The starting design is a 69-residue minibinder that lays its third and fourth helices against strands and neighboring loops of the target, the plant protein At4g10300. All structures here are computed, and every effect on binding is a prediction drawn from them, not a measurement.

Target sequence: MGCIGVVNVTSINPYLTRRSNKPYNSRRPSSMAAAIRAESTEKLGITIEKNPPESKLTQLGVRSWPKWGCPPSKFPWTYSAKETCYLLQGKVKVYPNGSDEGVEIEAGDFVVFPKGMSCTWDVSVAVDKHYQFE

Starting binder sequence: QNEEEAFANMSPAEMRAVVRRMKRRIRRLAREGRISPQQAEMFEEQLDWNARRSARELLSFIRWFLRNV

Backbone model:
């Protein structure tokens, strides 16, 4: 019985309750040099690094991760696991449930979505990305 | 892997059969209330779009769908 198919059930209104949604700034890597070089930002729980160096992509094996794509469209989604992805093509605005603001994501972005986040994807340019779940 | 090579070499008729089978699965999930009718329509559109691009893109979508949905 997969948790995957319960997207709509799990997304019902956890965001109407005011809760301390701390940004993901946990310093999991112990390497200070990697942290200094990673120019990433966090908005609404989504971590974005724009145009990461190819050496980082190679070191992580990003281009060997599974691929996913979709046309311009708008759809709800819930992350049952933390997802890291790298957009080869696309433009999308992601609206976490309960937020008037969206997070813009486009080609060249290395993005981390937190486990448990429910959102709406508003895709304006067809997406082609590598992704990995944790 | 040999499955990816076999999948990539599917005839158009075989690809249509795979798409049809996946649509039945998507529709069943909607009937069971595991996804909304709106989600099912979007997944069918995404499935068709990937299938029109290539057998490889279709395989990638199916793997994604089975892991996430």
């Amino acid at each position: 019985m997969g948790c995957i198919g319960v997207v709509n059930v799990t997304s019902i209104n956890p965001y109407l309750t005011r809760r301390s949604n701390k940004p993901y700034n946990s310093r999991r890597p112990s390497s200070m040099a990697a942290a200094i070089r990673a120019e990433s930002t966090e908005k609404l729980g989504i971590t974005i690094e724009k145009n990461p160096p190819e050496s980082k992509l190679t070191q992580l094996g990003v281009r060997s991760w599974p691929k996913w794509g979709c046309p311009p469209s708008k759809f709800p989604w819930t992350y049952s696991a933390k997802e890291t992805c790298y957009l080869l093509q696309g433009k999308v605005k992601v609206y976490p449930n309960g937020s008037d603001e969206g997070v813009e994501i486009e080609a060249g972005d290395f993005v981390v979505f937190p486990k448990g986040m429910s959102c709406t994807w508003d895709v304006s340019v067809a997406v082609d990305k590598h992704y990995q779940f944790e | 892997q040999n499955e990816e090579e076999a999948f990539a070499n599917m005839s158009p008729a075989e690809m249509r059969a795979v798409v049809r089978r996946m649509k039945r699965r998507i529709r069943r999930l909607a009937r069971e209330g595991r996804i909304s009718p709106q989600q099912a329509e979007m997944f069918e559109e995404q499935l068709d779009w990937n299938a029109r691009r290539s057998a490889r893109e279709l395989l990638s979508f199916i793997r994604w769908f089975l892991r996430n949905v």

On binder helix 3, Gln39, Met42 and Gln46 rest against target Pro76, Phe75 and Cys70, respectively. Trp49 covers target Gly69, Cys70, Pro71 and Ala126, while Asn50 hydrogen-bonds to the backbone of target Gly69. On helix 4, Trp64 sits among target Trp68, Trp77 and Tyr131. Asn68 meets target Trp77 and Phe133, the terminal Val69 also touches target Trp77, and Glu57 lies near the like-charged target Asp128. Residues belong to the binder unless marked as the target's.

## Variant 1

Gln39Ile+Met42Phe is predicted to weaken binding. Bulky hydrophobic groups replace flexible side chains beside target Pro76 and Phe75, and the variant cannot be placed reliably on the target. The stiffer shapes may fit poorly, but neither substitution can be singled out. The starting design remains the parent sequence.

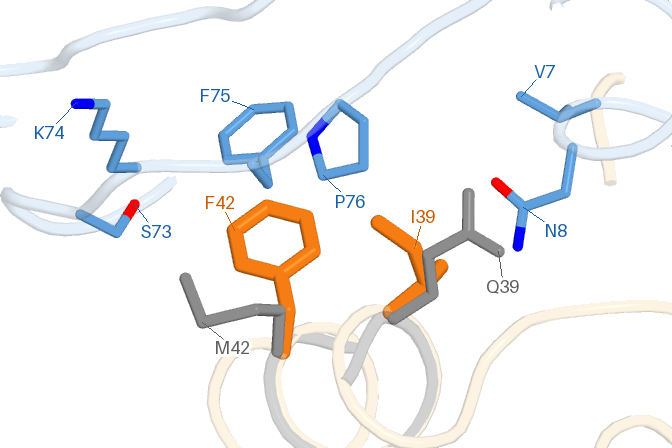
Gln39Ile+Met42Phe is overlaid near target Phe75 and Pro76, with old side chains in gray, new ones in orange and target residues in blue. Here and below, any dashes link polar atoms that lie close in one sampled model; the text counts only contacts that most of the models share.

## Variant 2

Gln39Arg+Gln46Val gives a predicted loss and is dropped. It puts a positive charge where the binder met target Pro76 and shortens the side chain that reached target Cys70. Either could disturb helix 3, although no dependable structure of the complex is available to show how.

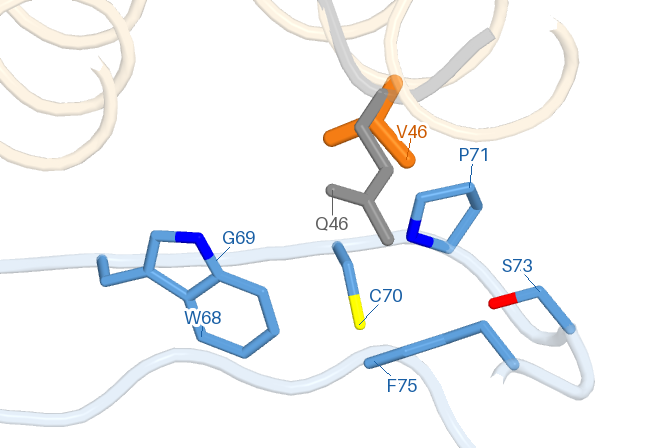
Gln46Val is overlaid on the parent complex beside target Trp68, Cys70 and Phe75.

## Variant 3

With Gln46Asp+Trp49Val, the design is expected to be a much weaker binder, so the parent sequence stays. Valine is far smaller than the indole that spans target Gly69 through Pro71, and aspartate brings a charge toward target Cys70. Lost surface coverage is a plausible cause, but the binding arrangement is uncertain and the two effects cannot be separated.

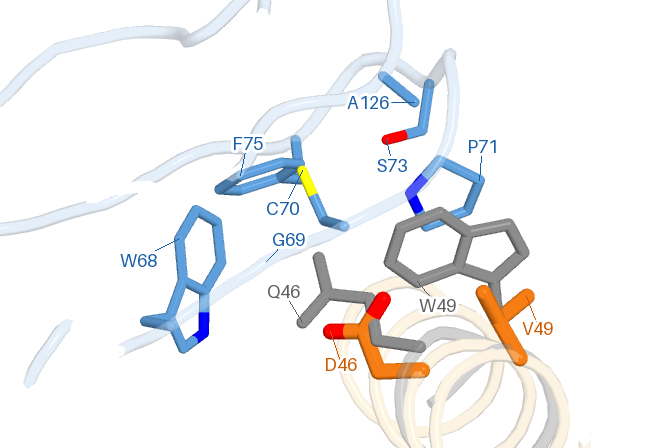
Gln46Asp+Trp49Val is overlaid near target Gly69, Cys70, Pro71 and Ala126.

## Variant 4

Arg67Leu leaves predicted binding essentially unchanged and is not kept. Arginine only grazes target Pro66, and after the binder shifts, leucine makes similarly faint contact with target Pro14 and Tyr131. This helix 4 position appears to contribute little in either arrangement.

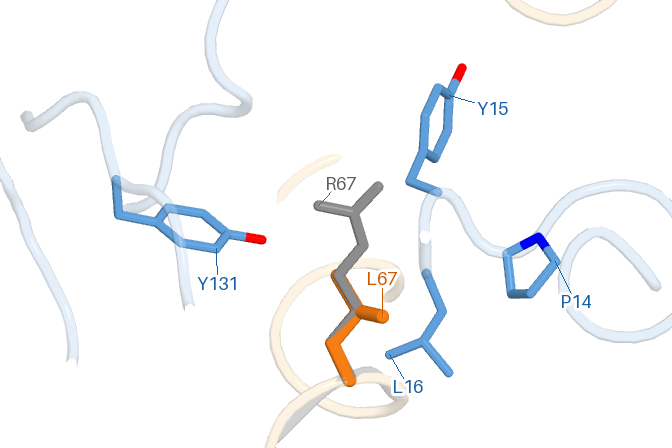
Arg67Leu is shown with target Pro14, Tyr15, Leu16 and Tyr131.

## Variant 5

Ser60Asn produces a large predicted gain. Serine on helix 4 scarcely reaches target Lys67, whereas asparagine settles against it as the binder moves. The longer side chain probably closes a gap while remaining polar enough to suit a lysine neighbor. This variant becomes the parent sequence.

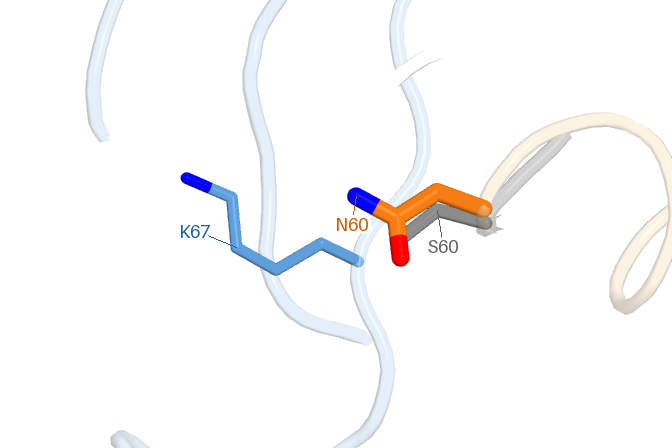
Ser60Asn is shown beside target Lys67.

## Variant 6

Gln39Met+Trp64Met is predicted to weaken binding sharply and is set aside. In the parent, Gln39 only brushes target Pro76, but Trp64 nestles among target Trp68, Trp77 and Tyr131. Removing the large ring may loosen this aromatic cluster in the present sequence, though the paired change and the lack of a reliable complex leave the cause open.

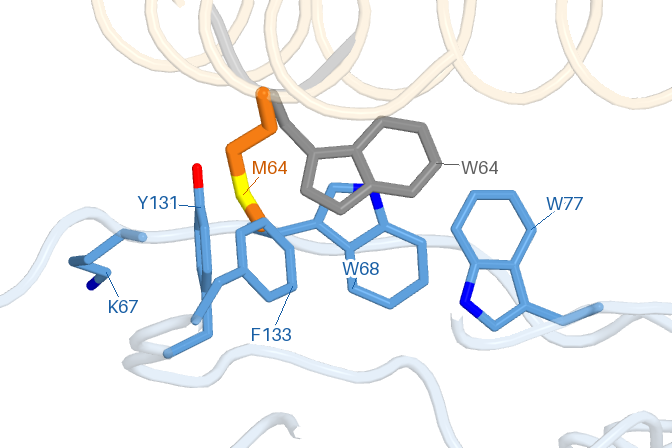
Trp64Met is overlaid among target Trp68, Trp77, Tyr131 and Phe133.

## Variant 7

A predicted loss follows from Phe61His+Arg67Glu, and the parent sequence is retained. The original residues lightly touch target Trp68 and Phe133, respectively. In the shifted complex, His61 hydrogen-bonds to target Trp68, and Glu67 to target Tyr131. These added bonds do not explain the loss, but they may fail to repay the cost of taking polar groups out of water.

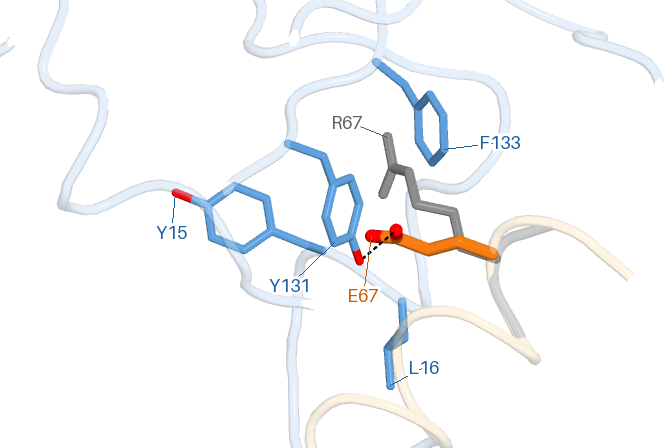
Arg67Glu is shown near target Tyr131 and Phe133.

## Variant 8

Gln39Arg+Phe61Val is expected to be a far weaker binder and is discarded. Gln39 and Phe61 make only marginal contact with target Pro76 and Trp68, yet the variant has no well-defined placement. The old contacts say little about so large an effect. One possibility is that Phe61 helps support the binder's own fold.

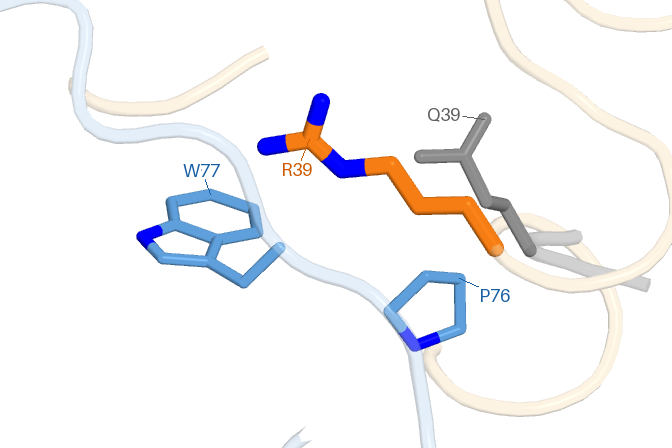
Gln39Arg is overlaid beside target Pro76 and Trp77.

## Variant 9

Asn68Gln is predicted to strengthen binding. Both amides lie against target Trp77 and Phe133, although the binder's position changes. Glutamine's extra methylene may let the end of helix 4 sit more comfortably on these rings. Gln68 joins Asn60 in the parent sequence.

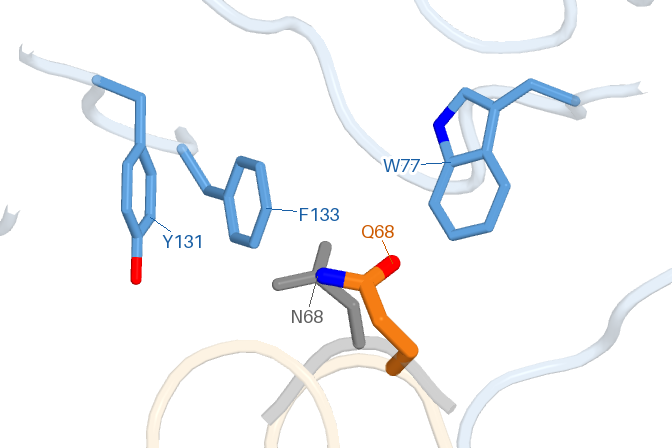
Asn68Gln is shown with target Trp77, Tyr131 and Phe133.

## Variant 10

Gln46Met+Glu57Tyr results in a predicted loss and is not carried forward. Met46 keeps the contact with target Cys70 and adds target Trp68 and Phe75. Glu57 has no stable partner in the parent, whereas Tyr57 meets target Lys67, Trp68 and Asp128, hydrogen-bonding to the last. As the binder moves, Glu45 reaches target Pro71, and Asn60 touches target Pro66 and bonds to the backbone of target Lys67. The broader interface does not account for the outcome.

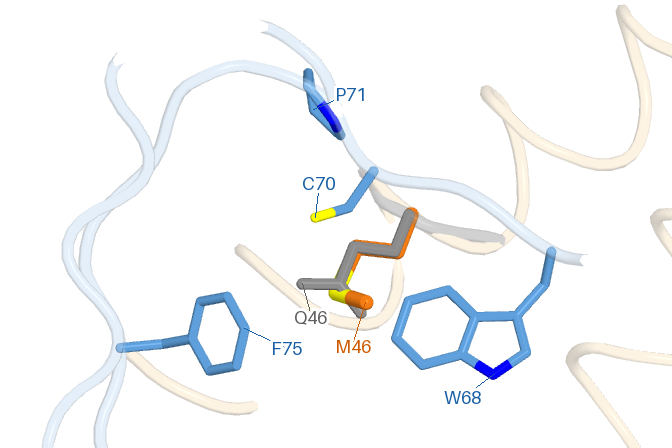
Gln46Met is shown among target Trp68, Cys70, Pro71 and Phe75.

## Variant 11

Trp64Met alone brings a large predicted loss, leaving the parent sequence as it is. Methionine retains the contacts with target Trp68, Trp77 and Tyr131 and adds target Phe133. The binder shifts, letting Asn60 bond to the backbone of target Lys67. Arg53 forms a salt bridge with target Asp128 but also approaches the positive charge of target Lys67. That repulsion, or the smaller packing surface of methionine, may outweigh the additions in this background.

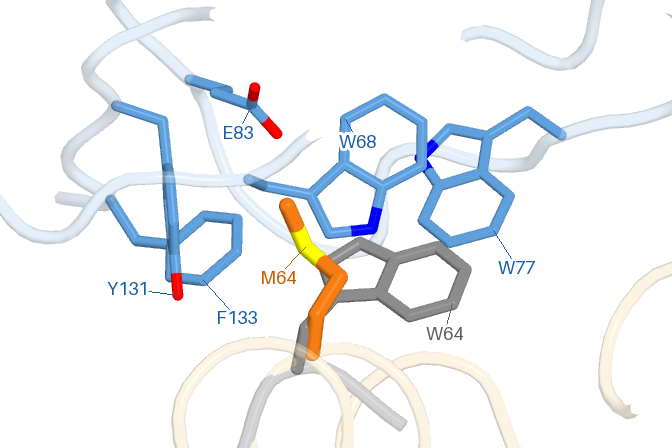
Trp64Met is shown with target Trp68, Trp77, Glu83, Tyr131 and Phe133.

## Variant 12

Trp49Tyr+Arg63Lys is predicted to weaken binding greatly and is rejected. No trustworthy complex emerges. Arg63 has no consistent target contact in the parent, while Trp49 covers target Gly69, Cys70, Pro71 and Ala126. Together with variant 3, this suggests that the patch favors a full indole, although neither variant isolates position 49.

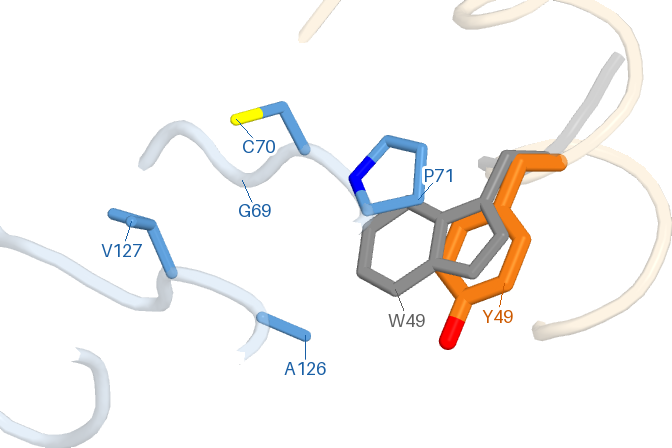
Trp49Tyr is overlaid near target Gly69, Cys70, Pro71 and Ala126.

## Variant 13

For Gln39Met+Met42Ala, the predicted loss is large, and the pair is dropped. Met39 reaches target Pro76 and Trp77, where glutamine now makes no lasting contact, and Ala42 still touches target Phe75. Repositioning also brings Gln38 onto target Pro76 and binder Glu45 onto target Pro71. Nothing in these contacts clearly explains the loss.

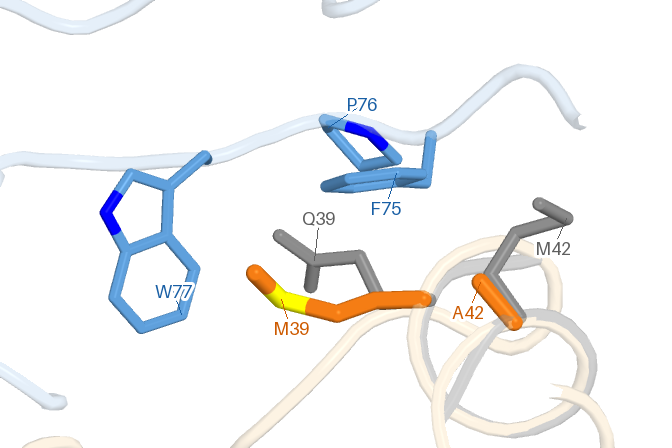
Gln39Met+Met42Ala is shown beside target Phe75, Pro76 and Trp77.

## Variant 14

With Glu57Tyr alone, the design is expected to be a much weaker binder, and the parent sequence stands. Unlike the unengaged glutamate, tyrosine lies against target Lys67, Trp68 and Asp128 and hydrogen-bonds to both charged residues. The binder shifts, and Glu45 and Asn60 gain the same contacts as in variant 10. These additions again leave the loss unexplained, though the milder result in that variant suggests that Met46 partly offsets it.

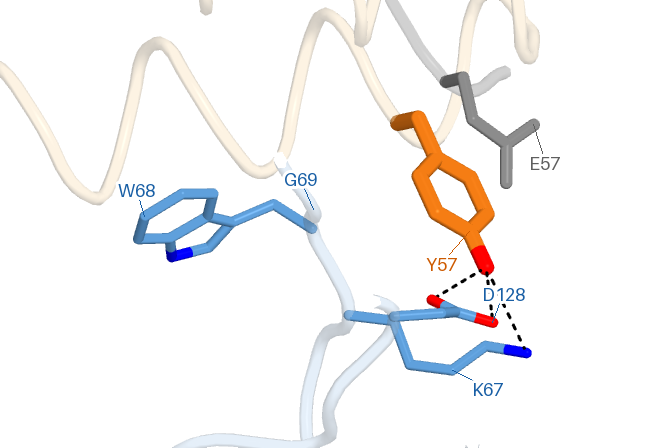
Glu57Tyr is shown with target Lys67, Trp68, Gly69 and Asp128.

## Variant 15

Glu57Tyr+Trp64Met yields a predicted gain, although each substitution alone gives a large predicted loss against the same parent. Tyr57 again engages target Lys67, Trp68 and Asp128, and Met64 adds target Phe133 to the aromatic contacts that tryptophan made. In the shifted complex, Glu45 meets target Pro71, Asn60 bonds to the backbone of target Lys67, and Arg53 pairs with target Asp128 without the like-charge approach seen in variant 11.

Both new residues touch target Trp68, so the smaller, flexible methionine may give tyrosine room to settle, while tyrosine may keep Arg53 away from target Lys67. The pair enters the parent sequence.

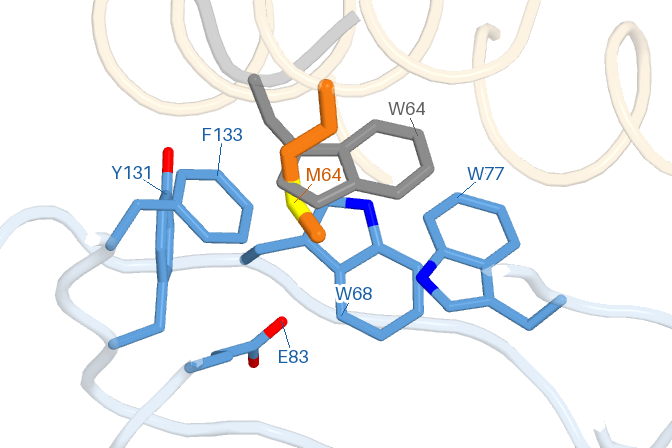
Trp64Met is shown among target Trp68, Trp77, Tyr131 and Phe133.

## Variant 16

Gln46Ile makes no appreciable difference to predicted binding, so glutamine stays. Isoleucine keeps the contact with target Cys70 but trades target Trp68 for Phe75. As the binder moves, Phe43 gains target Phe75 and Pro76, Met42 slides from target Phe75 to Ser73, and Glu45 leaves target Pro71. These exchanges appear to cancel.

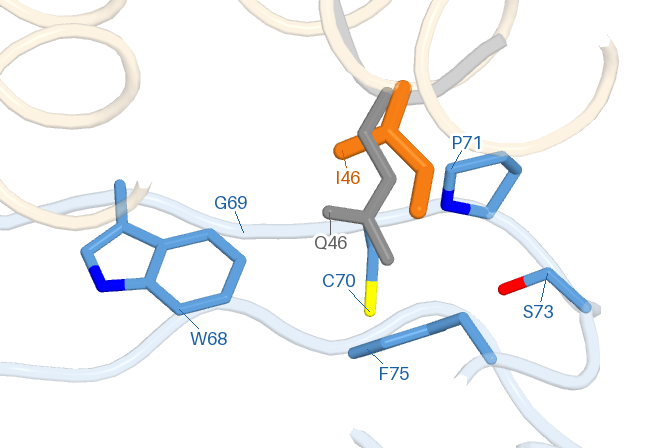
Gln46Ile is shown near target Trp68, Cys70 and Phe75.

## Variant 17

Met42Ala+Glu45Ala is predicted to strengthen binding and is adopted. The alanines preserve the contacts with target Phe75 and Pro71, respectively, and Gln38 gains a hydrogen bond to the backbone of target Lys74. Small, helix-favoring side chains may let helix 3 fit more neatly. Because Met42Ala also appears in the unfavorable variant 13, the benefit can be assigned only to the pair.

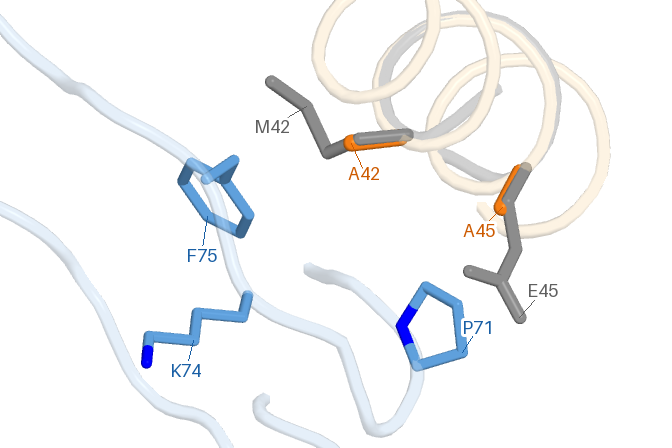
Met42Ala+Glu45Ala is shown with target Pro71, Lys74 and Phe75.

## The resulting design

Variant 17 is the best design overall, carrying Met42Ala+Glu45Ala+Glu57Tyr+Ser60Asn+Trp64Met+Asn68Gln. It is expected to be a much stronger binder than the starting design, and its interface is modeled with confidence.

Final binder sequence: QNEEEAFANMSPAEMRAVVRRMKRRIRRLAREGRISPQQAEAFEAQLDWNARRSARYLLNFIRMFLRQV

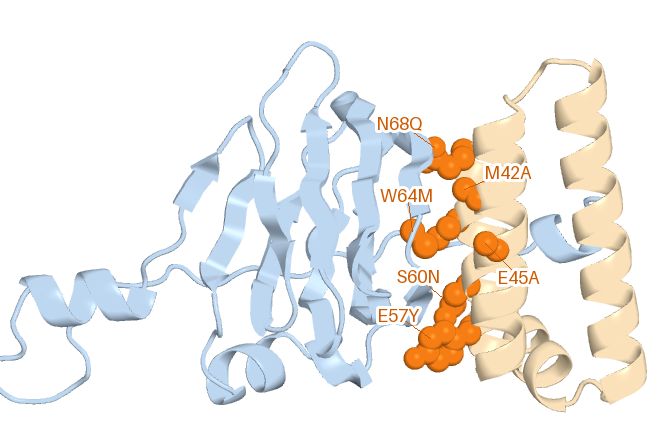
The whole final complex is shown with the target in pale blue, the binder in pale orange and the substituted side chains as orange spheres.

On helix 3, the predictions favor a broad aromatic ring at position 49, over target Gly69 through Pro71, and alanines together at 42 and 45, facing target Phe75 and Pro71. The amides of Gln38 and Asn50 bond to the target backbone, and Arg53 supplies a positive charge for target Asp128. Position 46 accepts glutamine or isoleucine beside target Cys70.

On helix 4, they favor asparagine at 60 against target Lys67, the clearest single improvement, and glutamine at 68, which rests on target Trp77 and bonds to the backbone of target Thr78. Tyrosine at 57 bridges target Lys67 and Asp128, but helps only when paired with methionine at 64 in the target's aromatic cluster. Arg67 ends up bonding to target Ser80 and lying against target Phe133.

The predictions argue against introducing Tyr57 or Met64 separately. They also favor keeping Gln39, Trp49 and Phe61, since every variant that replaces one gives a predicted loss, although always alongside a second substitution. Added contacts alone are a poor guide on this target, where the predicted value of a side chain can reverse with a change nearby.